Client: The target is an acyl-CoA thioesterase domain-containing protein from Catenulispora.
Target sequence: MSEPFYRRVGDTAFEPTQATESPWDQSLQHGGPPSALLLGEIEKVTAGHGRIASAQIDFLGVIPRKTGTVEVRTLRPGRRVRLDAATLTIDGKVAAEARCWTIATNPGAEKQVEHRTVALPAIPDAAPDLSLIH
Starting binder sequence: HRDRRFRPVLVVVLDLRAAGADRLVRIVVEVFLSEDGRRVVILVHVNGKVRVEEDERDPRAPLHLSIRIRFDDDSVEVSVRFGGVTVVFRAS

Predicted complex (target, then binder):
Amino acid sequence: MSEPFYRRVGDTAFEPTQATESPWDQSLQHGGPPSALLLGEIEKVTAGHGRIASAQIDFLGVIPRKTGTVEVRTLRPGRRVRLDAATLTIDGKVAAEARCWTIATNPGAEKQVEHRTVALPAIPDAAPDLSLIH
Amino acid sequence: HRDRRFRPVLVVVLDLRAAGADRLVRIVVEVFLSEDGRRVVILVHVNGKVRVEEDERDPRAPLHLSIRIRFDDDSVEVSVRFGGVTVVFRAS
Repeated sequence: MSEPFYRRVGDTAFEPTQATESPWDQSLQHGGPPSALLLGEIEKVTAGHGRIASAQIDFLGVIPRKTGTVEVRTLRPGRRVRLDAATLTIDGKVAAEARCWTIATNPGAEKQVEHRTVALPAIPDAAPDLSLIH
Repeated sequence: HRDRRFRPVLVVVLDLRAAGADRLVRIVVEVFLSEDGRRVVILVHVNGKVRVEEDERDPRAPLHLSIRIRFDDDSVEVSVRFGGVTVVFRAS
């Protein structure tokens, strides 16, 4: 049983667990957990309709390790193709946004939606040495 | 240009199910900045295949990251933009 990154504490409110902690600043989340949260919340409204055809995720600033709210909106409804967006707001500021185009699939193609696991990287012990790249 | 240690700024790991495909696609984006913020390294991994880009950036630019993922029938395209630097990676 995997440890969740968030605990749902309200209808649209999510409290980050310690697993979201940035390795560089303990008061911040790293980028993986918010991405998984936004896409996961979009997928809860689209799961019966299809799979993601494209996604865009924008990080608009630091993401504090505080309870945030996620609002999901359908920007373009449709049977075959649809566009949905999610916005993470913390302390009244938008921290990250996602948009997903979803394309309809056969019913059999939906088997793994409920078992989707977002694997997030382990917190690094130290910054990588990239001197060989330059 | 300087030989400086880079620091990670952001790591994003996504496992997505592509439309029309029966398999998960794992996408990893890693962004590193030099200590003075004038150099950036962006690594994009798609199902184990890696592309690395290094470039100069304005150190005053906001630290905004945008990741766009598009699935075709046989491939995935990942576009990453950070501080004016864009990396596009396509994998099948």
Every structure and effect discussed here is a computed prediction, plausible but not verified by measurement. What happens with two substitutions together, Phe6 to Val in the binder's first strand and Phe71 to Leu in its fifth?

Consultant: The pair is predicted to be neutral, so the starting design remains the best design so far. Phe6 rests against the target's Leu130, while Val6 reaches nothing steadily. Phe71 touches the target's Ile52 and Ala53 and pairs with Ala53 through the backbone; Leu71 keeps only the pairing. The binder also shifts, and its Asp73 forms a salt bridge with the target's Arg51. That new charge pair possibly offsets the lost nonpolar contact.

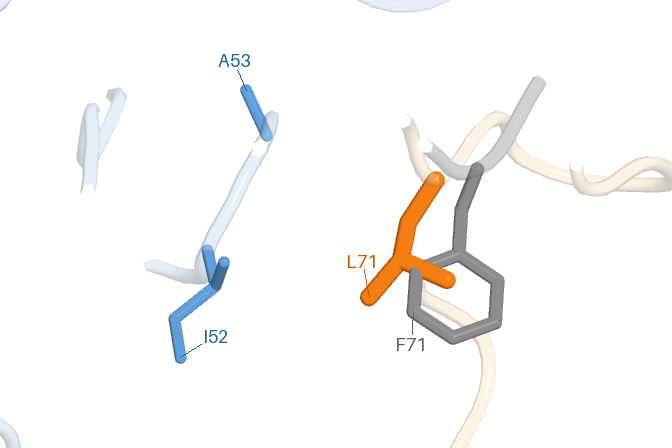
Close-up of Phe71 to Leu, old side chain gray, new one orange and the target's Ile52 and Ala53 blue, with the old binder laid onto the new pose. The close-ups each come from a single predicted structure, whose polar contacts are dashed; a bond that most other predictions lack is treated as absent in the text.

Client: Next, Leu14 to Tyr in the first strand, with Arg68 to Gln in the fifth. How does that design do?

Consultant: It scores far below the best design so far, and neither substitution is kept. Leu14 sits against the target's Ser35 and Leu39. Tyr14 hydrogen-bonds to Ser35 and touches Ile57 and Thr117, but gives up Leu39. Arg68 only grazes the target's Ala55 and Gln56, whereas Gln68 settles against Gln56. Elsewhere, the binder's Ser66 loses its hydrogen bond to Gln56, and Val12 loses Phe59. One inference is that a large side chain with a polar hydroxyl replaces Leu poorly beside Leu39, though the two substitutions are not separated.

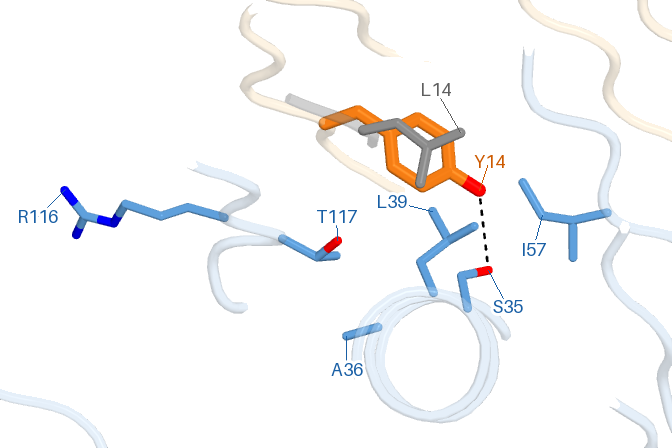
Close-up of Leu14 to Tyr, with the target's Ser35, Ala36, Leu39, Ile57, Arg116 and Thr117.

Client: What about Asp3 to Thr, in the loop before the first strand, with Leu65 to Tyr at the start of the fifth?

Consultant: This design is predicted to be strongly deleterious, and the best design so far is unchanged. Tyr65 preserves what Leu65 does: it pairs with the target's Phe59 through the backbone and covers it with the side chain. Asp3 has only a glancing contact with Ser131, which Thr3 loses. The larger change is next door, where the binder's Ser66 loses its hydrogen bonds to the target's Gln56 and Asp58, keeping just a touch on Asp58. The bulkier Tyr may disturb that neighbour, but the pairing with Asp3 to Thr leaves this open.

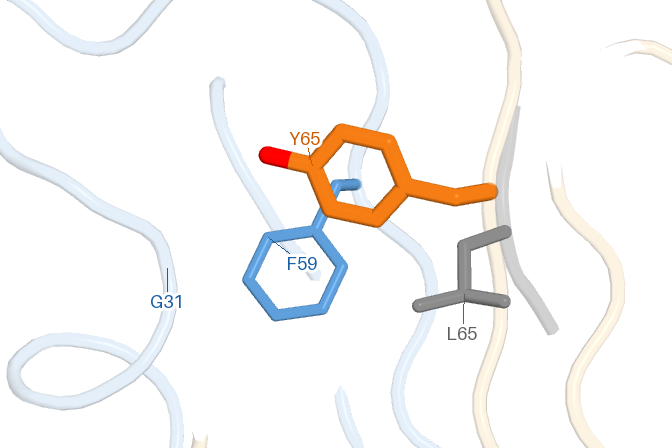
Close-up of Leu65 to Tyr, with the target's Gly31 and Phe59.

Client: Consider Asp15 to Leu in the first strand, joined by Ile67 to Glu in the middle of the fifth.

Consultant: Computed binding goes down sharply, and both substitutions are dropped. Before the change, Asp15 brushes the target's Arg116, Thr117 and Val118, and Ile67 pairs with Ile57 through the backbone. Afterwards the model offers no trustworthy placement of the binder, so there are no new contacts to compare. A charged Glu facing a nonpolar stretch around Ile57 is a plausible culprit, but the design cannot say which substitution does the harm.

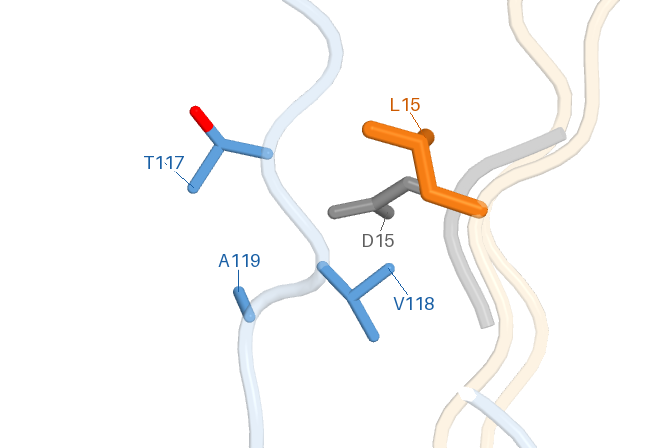
Close-up of Asp15 to Leu, with the target's Thr117, Val118 and Ala119 and the variant laid onto the earlier design's pose.

Client: Now Leu43 to Arg in the third strand and Arg68 to Ile in the fifth.

Consultant: Together they are predicted to be beneficial, and both are carried forward in a new best design so far. Residue 43 has no steady contact with the target as either Leu or Arg. At 68, Arg merely skims the target's Ala55 and Gln56, while Ile lies firmly against Gln56. The gain comes despite two losses: Ser66's hydrogen bond to Gln56, and the binder's Glu54 against Ile133. Uncharged Ile may suit this spot better than Arg, but Gln68 made the same contact in a much poorer design, so the contact alone is not a full explanation.

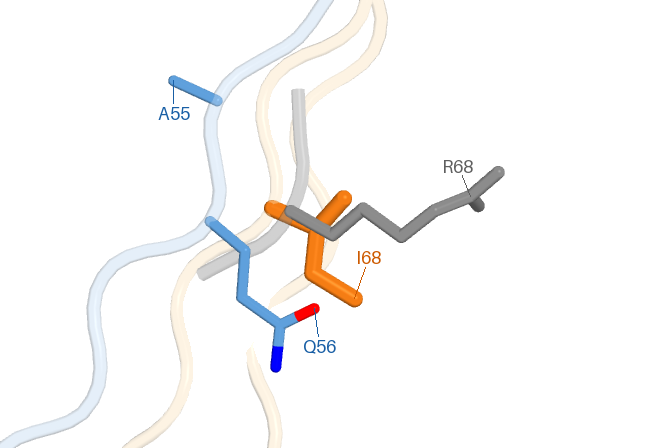
Close-up of Arg68 to Ile, with the target's Ala55 and Gln56.

Client: On that background, what do Phe6 to Trp in the first strand and the binder's own Arg51 to Glu in the fourth strand do?

Consultant: The combination is predicted to be neutral and is not adopted. In the best design so far, Phe6 has no lasting target contact; Trp6 reaches Leu130. The binder's residue 51 stays clear of the target with either side chain. The design also gains a backbone pairing between the binder's Leu63 and the target's Gly61, and recovers Ser66's hydrogen bond to Gln56. The contacts do not explain why these additions bring no improvement.

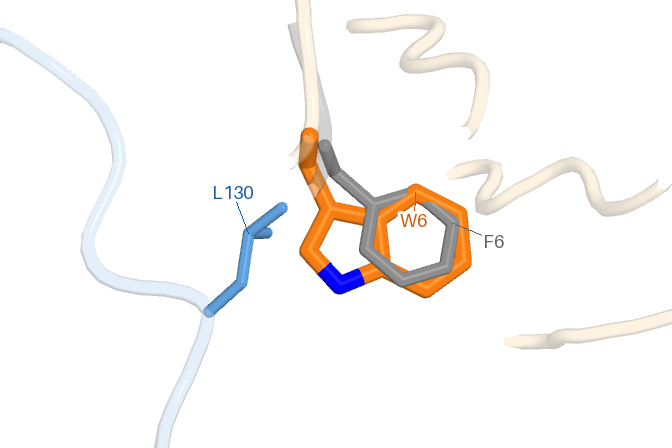
Close-up of Phe6 to Trp, with the target's Leu130 and the old binder laid onto the new pose.

Client: And Val11 to Arg with Val13 to Ile, both in the first strand?

Consultant: This one is predicted to be harmful, so both positions stay Val. Val11 nestles among the target's Pro23, Trp24 and His30 and pairs with Gly31 through the backbone. Arg11 retains Trp24 and the pairing but leaves Pro23 and His30. Residue 13 grazes Gly32 before and after. New contacts from the binder's Leu14 to Ile57 and Arg17 to Glu114 do not rescue the score. A charged side chain probably suits the surroundings of Pro23 and Trp24 less well than Val does, although Ile13 is present too.

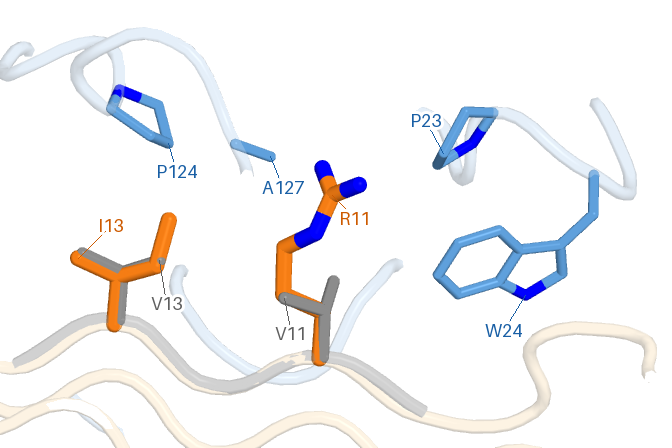
Close-up of Val11 to Arg and Val13 to Ile, with the target's Pro23, Trp24, Pro124 and Ala127 and the old binder laid onto the new pose.

Client: Try Val12 to Leu in the first strand, plus Ala19 to Val in the loop that follows it.

Consultant: Computed binding goes down, and neither substitution is retained. The direct contacts look the same: residue 12 still meets the target's Gly31 and Phe59, and residue 19 still lies against the target's Arg51. There are even additions, with the binder's Arg17 forming a salt bridge to Glu114 and Val41 touching Leu130. Since the contact list does not account for the drop, extra bulk at one or both positions is only a possible reason.

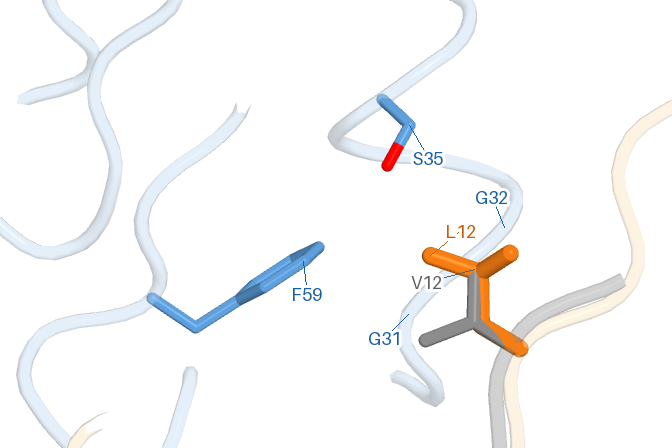
Close-up of Val12 to Leu, with the target's Gly31, Gly32, Ser35 and Phe59 and the old binder laid onto the new pose.

Client: Here are three at once: Phe6 to Trp and Val12 to Thr in the first strand, and Leu63 to Arg in the loop before the fifth.

Consultant: The trio scores above the best design so far, and all three are carried forward. Trp6 covers the target's Pro128 and Leu130, where Phe6 had no steady partner. Thr12 stays against Gly31 but gives up Phe59, which the binder's Leu10 now touches. Arg63 grazes only Phe59, whereas Leu63 also brushed Leu60 and Gly61. Val13 gains Val118, and Asp22 forms a salt bridge with Lys111. The wide aromatic face of Trp may help over Pro128 and Leu130, but no single substitution can claim the gain.

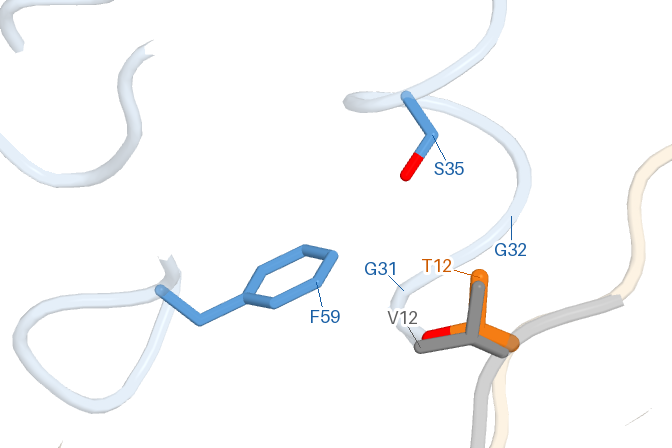
Close-up of Val12 to Thr, with the target's Gly31, Gly32, Ser35 and Phe59 and the old binder laid onto the new pose.

Client: With Thr12 in place, what follows from Thr12 to Arg and, in the loop after the first strand, Ala21 to Tyr?

Consultant: A strongly deleterious effect is predicted, so Thr12 and Ala21 remain. Arg12 touches both Gly31 and Phe59, one more partner than Thr12 has, yet the binder shifts and contacts around it vanish: Pro8 with the target's Trp24, Leu10 with Phe59, and Val11 with Pro23. Ala21 lightly touches Lys111; Tyr21 finds no steady partner. The long, charged Arg is perhaps too large for the place Thr occupies, though Tyr21 may contribute.

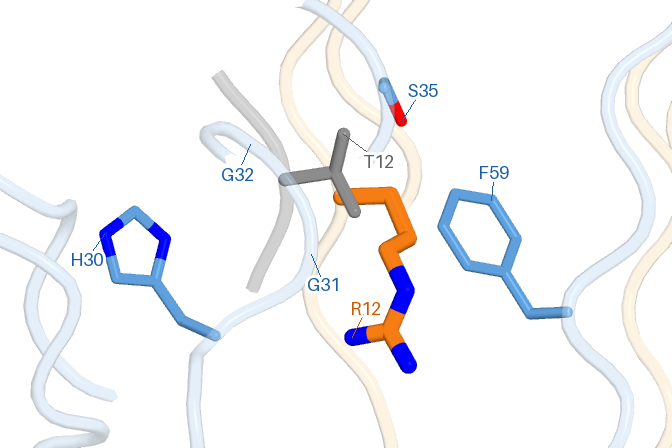
Close-up of Thr12 to Arg, with the target's His30, Gly31, Gly32, Ser35 and Phe59.

Client: How about Val13 to Met in the first strand, alongside Ala19 to Thr in the loop?

Consultant: The two are predicted to be harmless but no help, and the best design so far stands. Val13 lies against the target's Val118 and Pro121; Met13 keeps only Pro121. Ala19 sits on the target's Arg51, which Thr19 just grazes. The salt bridge between the binder's Asp22 and Lys111 also disappears. Contacts thin out without a matching fall in score, and nothing in them explains why.

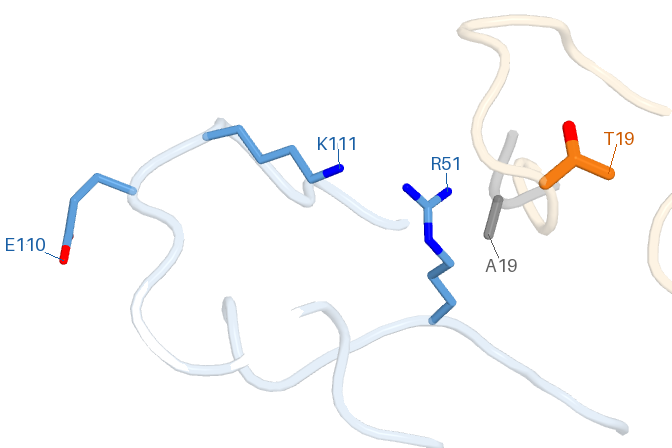
Close-up of Ala19 to Thr, with the target's Arg51, Glu110 and Lys111.

Client: Does it matter if Arg17, at the end of the first strand, becomes Asn while Leu24, in the second, becomes Asp?

Consultant: Hardly: the pair is predicted to be neutral and is left out. Arg17 forms a salt bridge with the target's Glu114, whereas Asn17 only brushes Arg116. Leu24 rests against Arg116, and Asp24 turns that contact into a salt bridge. Trp6 loses Leu130 along the way. One charge pair replacing another may be why the score holds level.

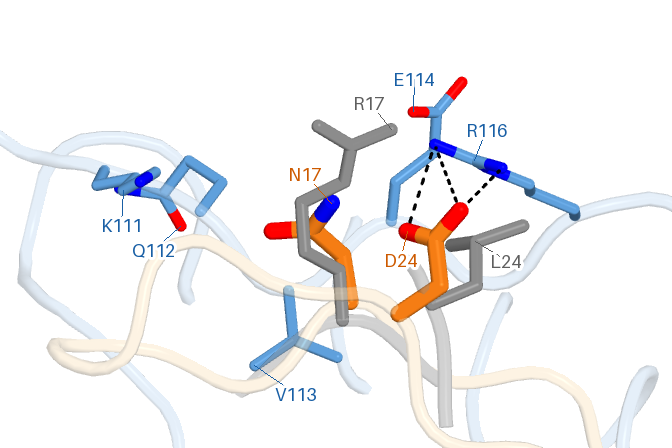
Close-up of Arg17 to Asn and Leu24 to Asp, with the target's Lys111, Gln112, Val113, Glu114 and Arg116.

Client: Then Asp15 to Val in the first strand, with Val41 to Leu in the third?

Consultant: That design is predicted to be beneficial, and Val15 and Leu41 both move into the best design so far. Asp15 lies against the target's Arg116 and Val118, while Val15 only skims Val118. Val41 touches Leu130; Leu41 has no steady contact. The binder shifts, bringing Leu10 to His30 but losing Trp6 on Leu130, Val13 on Pro121 and the Asp22 salt bridge to Lys111. The contact changes do not explain the gain. Removing a charge beside nonpolar Val118 may help, but Leu41 arrives at the same time.

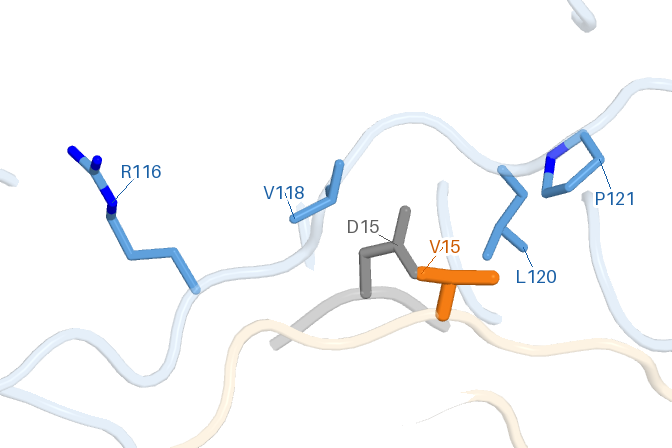
Close-up of Asp15 to Val, with the target's Arg116, Val118, Leu120 and Pro121.

Client: What do Arg26 to Thr and Phe32 to Leu, both in the second strand, change?

Consultant: Very little; the substitutions are predicted to be neutral, and Arg26 and Phe32 stay. Residue 26 has no steady target contact in either form. Phe32 has none either, but Leu32 meets the target's Pro124, and the binder's Phe71 picks up Ile52. Why these extra nonpolar contacts add nothing to the score is not apparent from the model.

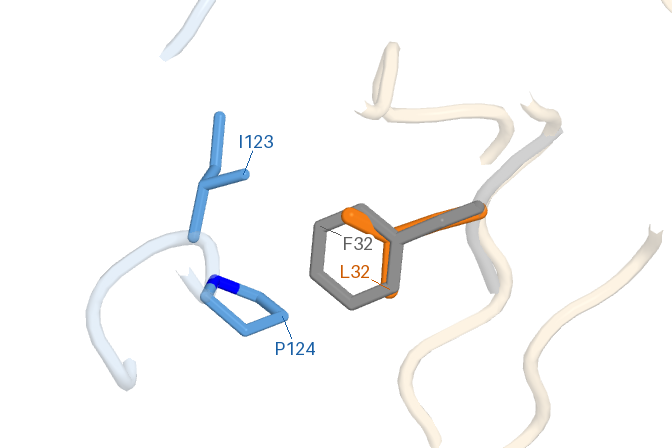
Close-up of Phe32 to Leu, with the target's Ile123 and Pro124 and the old binder laid onto the new pose.

Client: And Asp3 to Leu in the first loop, with Ile69 to Val in the fifth strand?

Consultant: No real change in computed binding, so neither is carried forward. Asp3 has no steady contact, and Leu3 only skims the target's Ser131 and His134. Residue 69 pairs with Ala55 through the backbone as Ile or Val, which is reasonable because that bond does not depend on the side chain. Thr12 gains Phe59 and Ser66 regains Gln56, but Leu10 loses His30 and Gly31, and Leu14 loses Ser35.

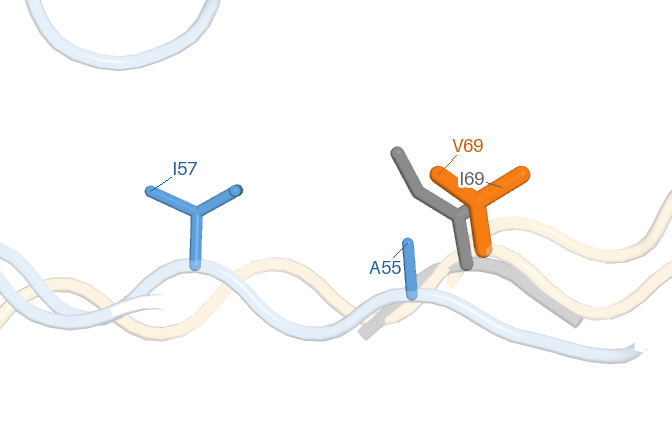
Close-up of Ile69 to Val, with the target's Ala55 and Ile57.

Client: Suppose the aromatic content rises instead: Leu16 to Phe in the first strand and Val28 to Tyr in the second.

Consultant: The design is predicted to be neutral, and Leu16 and Val28 are retained. Leu16 just grazes the target's Leu39, while Phe16 sits firmly against Leu39 and His115. Val28 has no steady partner; Tyr28 finds Pro124. Trp6 also regains Leu130, Val11 gains Ile123 and Phe71 gains Ile52. So many added contacts with no better score is a result the contacts leave unexplained.

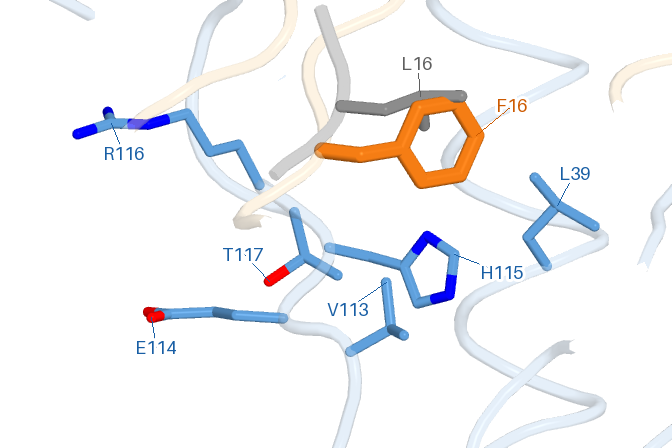
Close-up of Leu16 to Phe, with the target's Leu39, Val113, Glu114, His115, Arg116 and Thr117.

Client: Consider neighbours in the first strand, Val13 to Pro and Leu14 to Val.

Consultant: They are predicted to be helpful together, and both enter the best design so far. Val13 grazes the target's Gly32 and Leu120, whereas Pro13 sits against His30 and Gly32. Leu14 rests on Ser35; the smaller Val14 makes only light contact with Ser35, Leu39 and Ile57. The binder shifts, Thr12 gains Phe59 and Ser66 regains its hydrogen bond to Gln56, while Ile67 loses Phe59. The compact, nonpolar Pro may suit the surface at His30, but its share of the gain cannot be separated from Val14's.

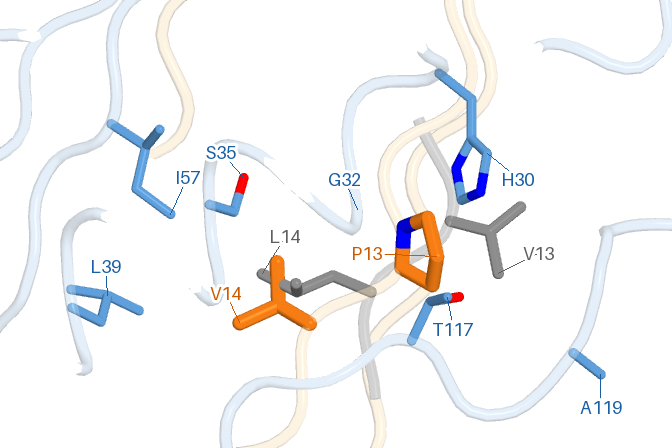
Close-up of Val13 to Pro and Leu14 to Val, with the target's His30, Gly32, Ser35, Leu39, Ile57, Thr117 and Ala119.

Client: Which design finishes as the overall best?

Consultant: This last one. It combines Trp6, Thr12, Pro13, Val14, Val15, Leu41, Arg43, Arg63 and Ile68, and is predicted to bind far better than the starting design.
Final binder sequence: HRDRRWRPVLVTPVVLRAAGADRLVRIVVEVFLSEDGRRVLIRVHVNGKVRVEEDERDPRAPRHLSIIIRFDDDSVEVSVRFGGVTVVFRAS

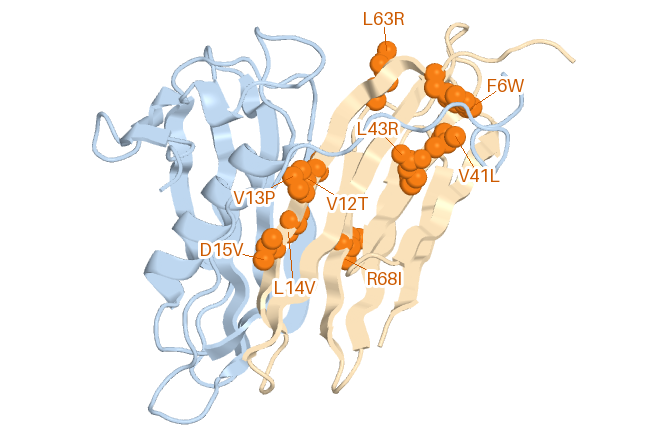
The whole final complex, target pale blue and binder pale orange, with the side chains that differ from the start shown as orange spheres.

Client: So what does this target want from a binder?

Consultant: The predictions favor two strands doing most of the work. In the fifth, residues 65, 67, 69 and 71 pair by backbone with the target's Phe59, Ile57, Ala55 and Ala53. Leu65 and Ile67 are the safer choices there, since Tyr65 and Glu67 each appear in strongly deleterious pairs. Val69 and Leu71 appear in neutral ones. Between them, Ser66 offers hydrogen bonds to Gln56 and Asp58, and Ile68 covers Gln56.

In the first strand, the predictions favor mostly nonpolar side chains of fitted size. Pro8, Leu10 and Val11 line Trp24, His30, Gly31 and Phe59; Pro8 and Leu10 are never varied, and Arg11 appears in a deleterious pair. Position 12 favors a small side chain such as Thr, as Leu and Arg both occur in designs that score lower. Pro13, Val14 and Val15 belong to beneficial combinations, while Tyr14 belongs to a strongly deleterious one. Trp6 is acceptable near Leu130 and Leu132, but its own benefit is unproven.

What to avoid, then, is bulk or charge at position 12, charge at 11 or 67, and a large polar aromatic at 14, all with the doubt that comes from substitutions tested together. Salt bridges at the edge, to Glu114 or Arg116, look interchangeable. Finally, added contacts are a weak guide by themselves: several designs gain them without any predicted improvement.